Researcher: The target is a helicase ATP-binding domain-containing protein from Puccinia coronata f. sp. avenae.

Target sequence: MGLGKTLTTLALILKTSHQARDFGDSPPPFENTSRCGATLVICPKATLTNWEHEITTHFAKNSIPYSIFYGRGRDRIPKETLKSSMVVLTSYDLIGTSGNPLHTKQNTIESLNMEWYRIVLDEAQ

Starting minibinder: MSPVERFMFAIAEIGFAKGYPRSSLDLGKFMSLVRKLAKAKDPKKAFKELSAFLREKAKNYPEFKRFLLAEIAKQKKELQ

Structure prediction before any mutation:
């Protein structure tokens, strides 16, 4: 395979999109928890734009709906938008520094309280 | 990339295939414990804490548990 890990990962995400939707439509395991059919991609801050570029460059328009959960504006993203995404891009900075989110005004990945279909940890390149 | 980071990625990839860690809370706790290990004055104690968390999350998933135990043993050797 001569493709980079990003393209290989995106192809897998696309190929499994039906299973992901079925997972997201399944009943949540706990009250106040939601299932999210999206693949959560965690990568270094510097590579977020590379993932976005790969999606928009190598796949048909709108074939991989995605959200970027990063920056100060991330709280404006409704949970339903994240749940309807195929890919949610974020950085390691948004994964909590403890197992207990503090009283901060902004969401972290922890505070979303979601069960994700798939989580991908991307290496720095 | 550090051995701890490689362990983190291996566990996440295996969990992806077998369904753990899927929850945002479990991912957050996992990362917190990994970061604690990376900065620990007593790495053996921190690694034991991380390993206990992972064994608990894997207890109902025997295929994941098998891979997890093998990877824990490998990383424990790296800390010696």
């Amino acid at each position: 395979m001569g493709l980079g890990k990003t393209l290989t990962t995106l192809a897998l995400i696309l190929k499994t999109s039906h299973q992901a939707r079925d997972f997201g439509d399944s009943p949540p395991p706990f009250e106040n928890t939601s299932r999210c059919g999206a693949t959560l991609v965690i990568c270094p801050k510097a590579t977020l734009t590379n993932w976005e570029h790969e999606i928009t460059t190598h796949f048909a328009k709108n074939s991989i709906p995605y959200s970027i959960f990063y920056g100060r504006g991330r709280d404006r993203i409704p949970k339903e938008t994240l749940k309807s995404s195929m890919v949610v891009l974020t950085s390691y900075d948004l994964i909590g520094t403890s197992g207990n989110p503090l009283h901060t005004k902004q969401n972290t990945i922890e505070s979303l309280n979601m069960e994700w279909y798939r989580i991908v940890l991307d290496e720095a390149q | 990339m550090s051995p701890v980071e490689r362990f983190m990625f291996a566990i996440a990839e295996i969990g992806f295939a077998k369904g753990y860690p899927r929850s945002s809370l479990d991912l957050g706790k996992f990362m917190s414990l990994v970061r604690k290990l990376a900065k620990a004055k007593d790495p053996k104690k921190a690694f034991k804490e991380l390993s206990a968390f992972l064994r608990e999350k894997a207890k109902n998933y025997p295929e994941f548990k098998r891979f997890l135990l093998a990877e824990i043993a490998k990383q424990k050797k790296e800390l010696q």

Modeller: All structures and substitution effects here are inferred from computational predictions, not measured.

Researcher: The starting binder has no reliable placement on the target. Evaluate M1->S with A17->Q: better binder, worse binder, or equivalent?

Modeller: A far better binder, as predicted, and it becomes the current lead. Q17, in helix 1, rests against target R118 and forms a backbone-to-backbone hydrogen bond with target I119, while S1 makes no lasting contact. That pairing may anchor the binder, but neither substitution is tested alone.

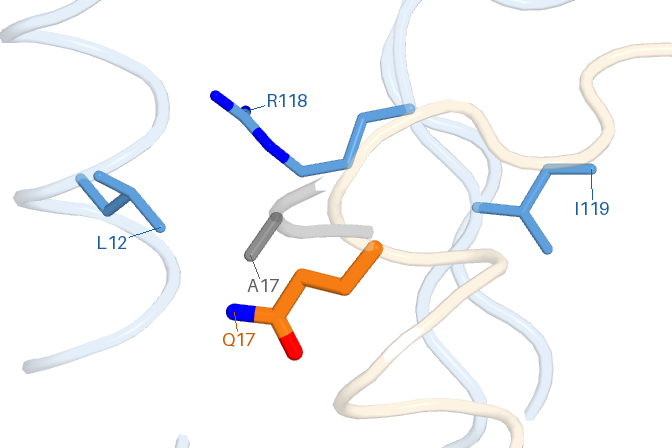
A17->Q near target L12, R118 and I119, with the old binder overlaid on the new pose (old side chain gray, new orange, target blue). Here and below, any dashes link polar atoms that lie close in one sampled model; the discussion ignores those that don't recur across predictions.

Researcher: What's the binding verdict on F47->L? F47, in helix 3, has no consistent target contact.

Modeller: Unfavorable: much weaker predicted binding. The mutant has no dependable pose, perhaps because F47 supports the binder's own fold.

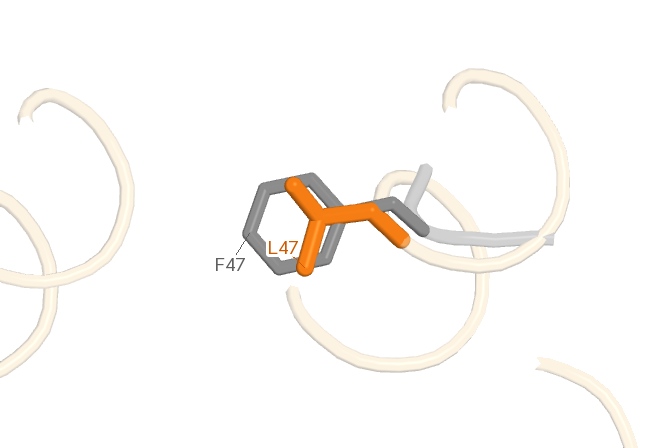
F47->L overlaid on the earlier pose, with no target residue close enough to draw.

Researcher: Is binding worse or better with S1->R and R22->H? S1 has no regular partner, while loop residue R22 lies against target F23, E115 and Y117 and hydrogen-bonds to the backbone of W116 and Y117.

Modeller: Far worse, by prediction. R1 grazes target E123. H22 keeps the backbone pairing with target W116 and meets I119, but loses arginine's other contacts, and binder Q17 loses its backbone bond. Either substitution could be responsible.

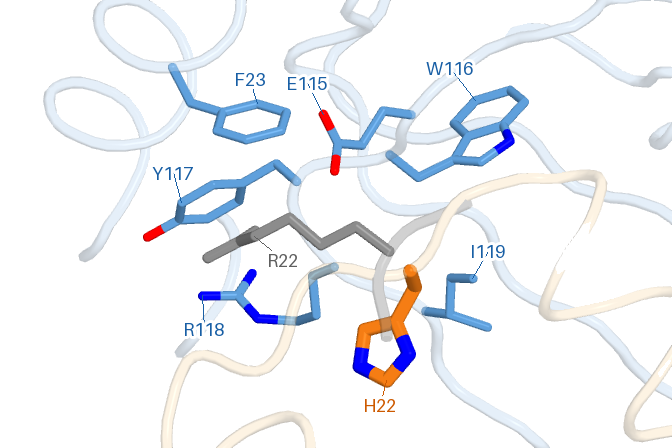
R22->H with target F23, E115, W116, Y117 and I119.

Researcher: I only have budget for mutants that improve binding. Does L27->V qualify? L27, in helix 2, nestles against target I42, I95 and I119.

Modeller: It doesn't; predicted binding drops sharply. V27 reaches only I119, and binder Q17 and R22 each lose a hydrogen bond. Valine is probably too short to span this hydrophobic patch.

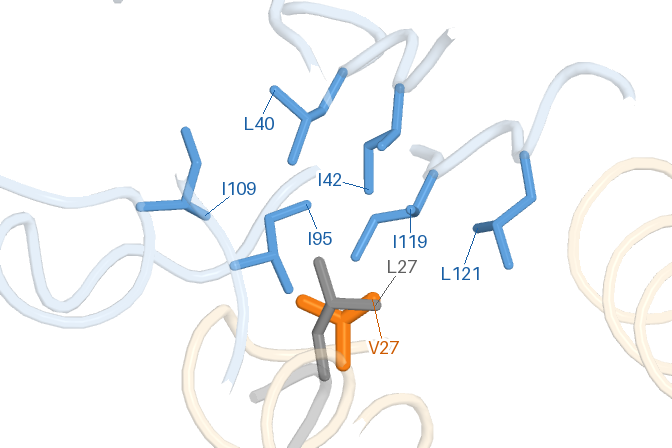
L27->V among target I42, I95 and I119.

Researcher: Evaluate M8->G with R22->Y. M8, in helix 1, leans on target L121, and R22 holds the target backbone at W116 and Y117.

Modeller: A far worse binder in the prediction, with no settled placement. Glycine removes a hydrophobic side chain and may loosen the helix, while tyrosine cannot reproduce arginine's hydrogen bonding. Their effects can't be separated.

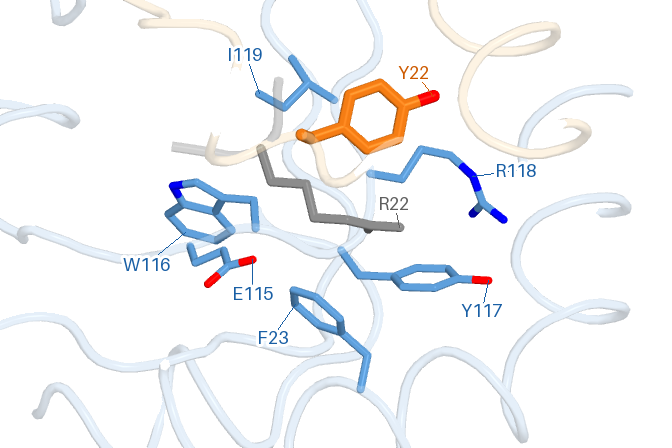
R22->Y with target F23, E115, W116 and Y117.

Researcher: What's the verdict on G28->S? This helix 2 glycine just brushes target I95, G96 and E110.

Modeller: Indifferent: no real predicted change, so the current lead keeps glycine. S28 hydrogen-bonds to the backbone of target G96 and meets E110. A small side chain seems to fit, though the new bond may only repay the cost of displacing water.

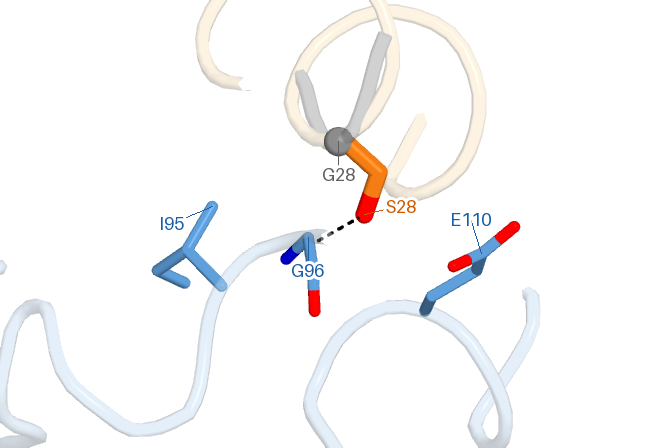
G28->S beside target I95, G96 and E110.

Researcher: Is binding worse or better with L25->S? L25, in helix 2, rests on target E110.

Modeller: Much worse, as modelled. S25 hardly reaches E110, and the binder loses hydrogen bonds to target I119 and Y117. Leucine probably covers the nonpolar stretch of the glutamate side chain, steadying its neighbours.

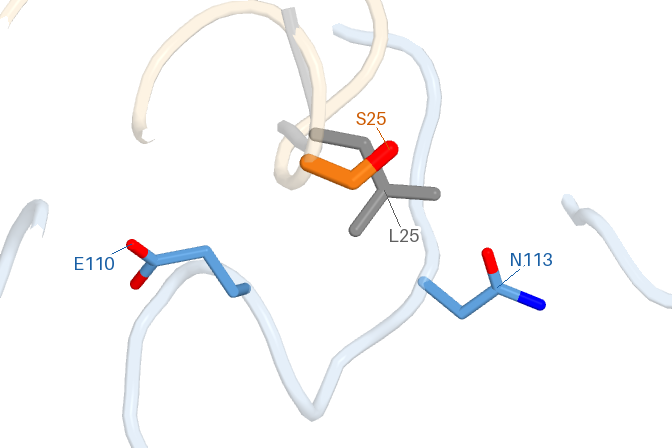
L25->S beside target E110 and N113.

Researcher: Does R22->T with F30->Y earn a place in my budget? R22 grips the target around W116, while F30, in helix 2, skims target L121.

Modeller: It doesn't; expected binding falls steeply, and no clear pose remains. Threonine lacks arginine's reach, although the added hydroxyl at position 30 could also contribute.

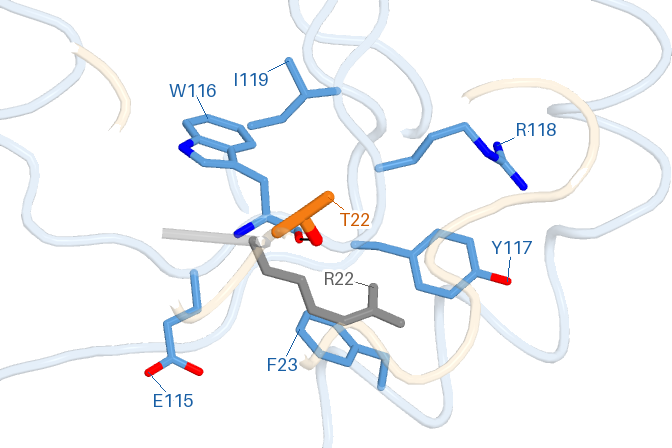
R22->T with target F23, E115, W116 and Y117.

Researcher: Evaluate S1->R alone, at the binder's tip, where serine has no stable contact.

Modeller: A far worse predicted binder. R1 forms a salt bridge with target E123, so the contacts don't explain the drop. It also means the earlier paired loss can't be pinned on R22->H.

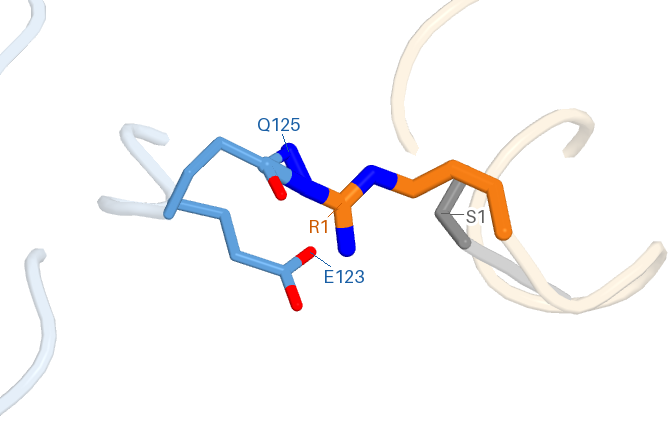
S1->R near target E123 and Q125.

Researcher: What's the binding verdict on M31->L? M31, in helix 2, sits against target Y92 and I95.

Modeller: Unfavorable: much weaker computed binding, with the placement now uncertain. Leucine is also hydrophobic, so the site probably needs methionine's longer, flexible, unbranched shape.

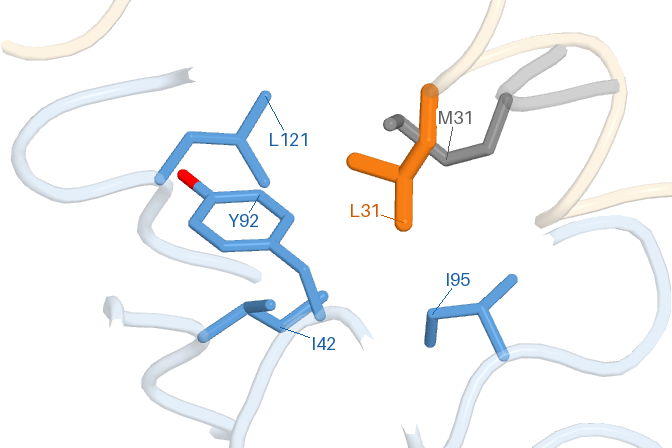
M31->L among target I42, Y92, I95 and L121.

Researcher: Is binding worse or better with R22->K? Arginine touches target F23, E115 and Y117, besides bonding to the target backbone.

Modeller: Predicted to be far worse. K22 retains only the backbone pairing with target W116, and binder Q17 loses its bond to target I119. Positive charge seems insufficient without arginine's flat guanidinium group, which can both pack and donate several hydrogen bonds.

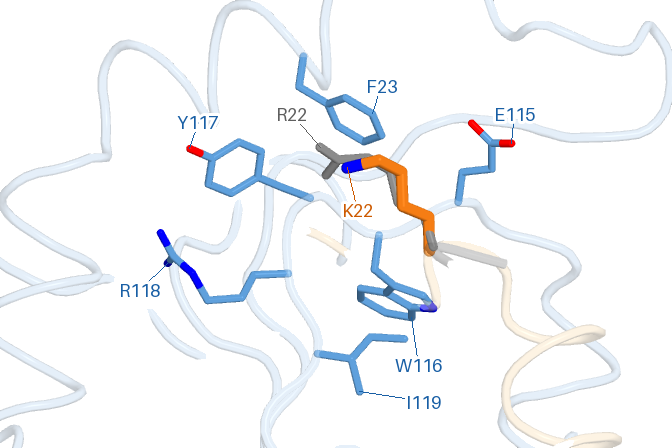
R22->K with target F23, E115, W116 and Y117.

Researcher: Does P21->V qualify for my budget? This loop proline only grazes target I119.

Modeller: It qualifies; predicted binding goes up, and this mutant becomes the current lead. V21 still only grazes I119, so contacts don't explain the gain. Removing proline's backbone constraint might help the loop position R22.

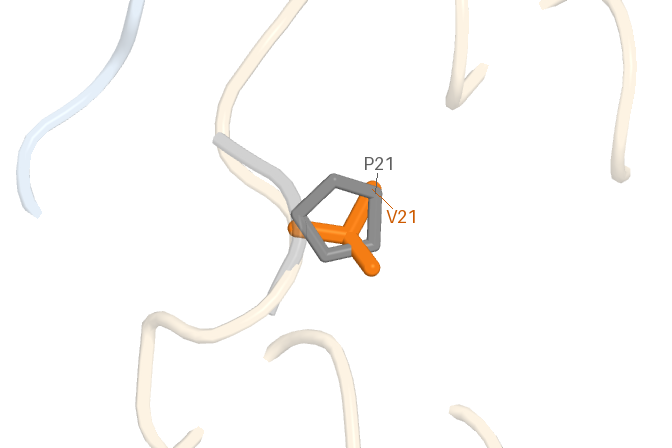
P21->V, with no target residue near enough to draw.

Researcher: Evaluate F16->M with S24->Y. F16, in helix 1, covers target I119. S24, in helix 2, tucks against target I109 and E110 and hydrogen-bonds to W116 and the backbone of I109 and M114.

Modeller: A far worse binder by prediction, without a trustworthy pose. Tyrosine is probably too bulky for serine's snug polar site, but losing the F16 ring may matter too.

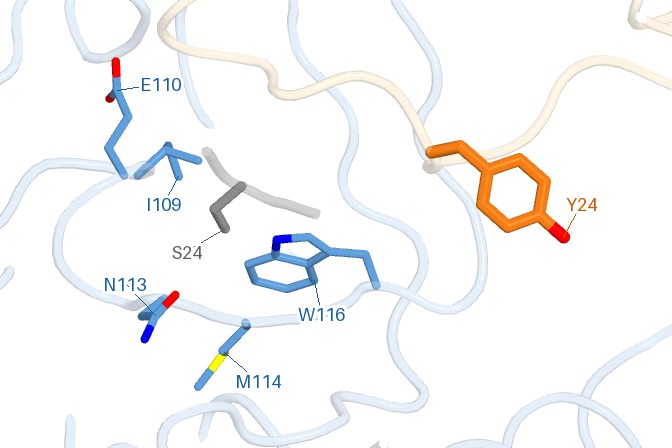
S24->Y overlaid on the earlier pose, with target I109, E110, M114 and W116.

Researcher: What's the verdict on L25->A with L27->F? L25 contacts target E110, and L27 contacts target I42, I95 and I119.

Modeller: Unfavorable: much weaker modelled binding. F27 keeps those partners and adds target L121, but A25 scarcely meets E110, and binder F9 loses target D122. Shortening residue 25 may be costly, as with serine, or the larger ring may shift the fit.

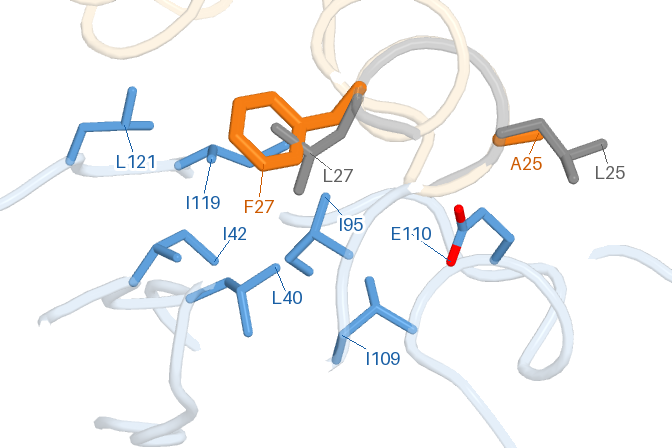
L25->A and L27->F with target I42, I95, E110, I119 and L121.

Researcher: Is binding worse or better with F9->Y and L27->A? F9, in helix 1, lies along target L121, D122 and E123, and L27 fills the target's isoleucine patch.

Modeller: Worse, the prediction says. Y9 only brushes target E123, A124 and Q125, and A27 keeps just target I119. Binder F16 and F30 now meet target L121 in place of M8, which probably fails to make up for the lost packing.

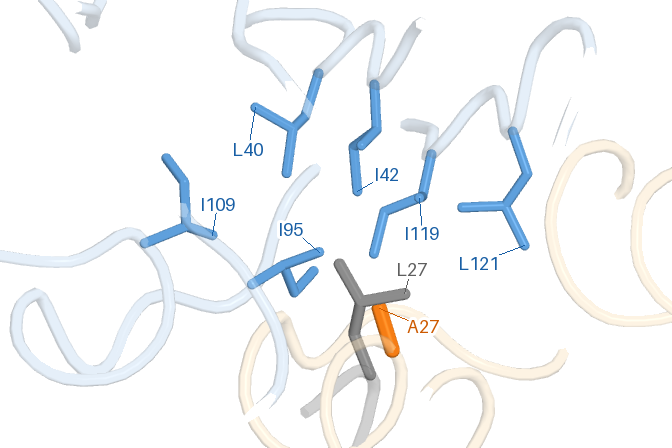
L27->A among target I42, I95, I119 and L121.

Researcher: Does L25->M, replacing the leucine against target E110, make the budget?

Modeller: It doesn't; predicted binding is about flat, so leucine stays. M25 preserves the E110 contact, suggesting that nonpolar bulk matters more here than exact shape.

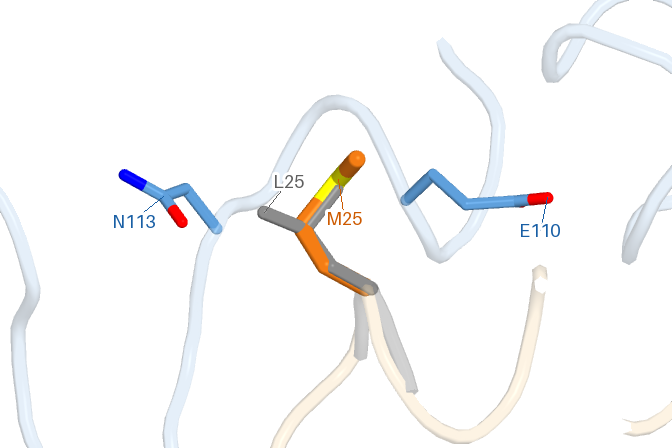
L25->M beside target E110 and N113.

Researcher: Evaluate V21->D with L27->F. V21 lightly touches target I119, while L27 presses on target I42, I95 and I119.

Modeller: A far worse predicted binder, with no reliable placement. Aspartate may bring charge too near a hydrophobic surface, or phenylalanine may crowd it. Both mutants containing F27 fare badly, but neither isolates it.

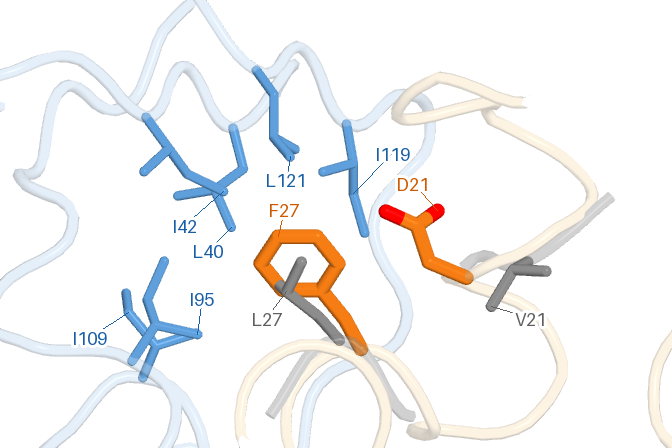
V21->D and L27->F overlaid on the earlier pose, with target I42, I95, I119 and L121.

Researcher: Which design is best overall?

Modeller: The one carrying M1->S, A17->Q and P21->V. It has a confidently modelled interface and is predicted to bind far better than the start.

Final sequence: SSPVERFMFAIAEIGFQKGYVRSSLDLGKFMSLVRKLAKAKDPKKAFKELSAFLREKAKNYPEFKRFLLAEIAKQKKELQ

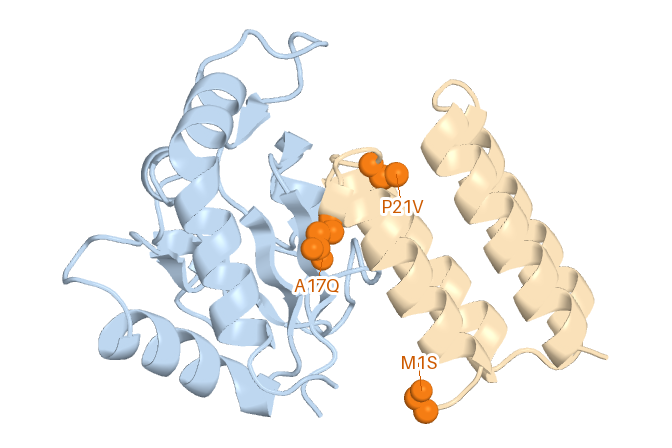
The final complex, with the target pale blue, the binder pale orange and side chains that differ from the start as orange spheres.

Researcher: What does this target want from a binder?

Modeller: The predictions favor hydrophobic packing combined with hydrogen bonds to the target's backbone. Binder M8, F9, A12 and F16 cover the target strand at L121 and I119. Binder position 27 favors leucine against target I42, I95 and I119, position 31 methionine against target Y92 and I95, and position 25 leucine or methionine against target E110.

For hydrogen bonding, the favored design pairs Q17 with target I119, R22 with target W116 and Y117, S24 with target I109, M114 and W116, and R35 with target Y92 and I95. Of these, only R22 is tested alone, and even lysine cannot replace it.

The predictions also favor valine over proline at binder position 21 and keeping F47, while position 28 accepts glycine or serine. They argue against arginine at 1, shorter side chains at 25 or 27, and leucine at 31. An added contact alone is no reason to expect stronger binding.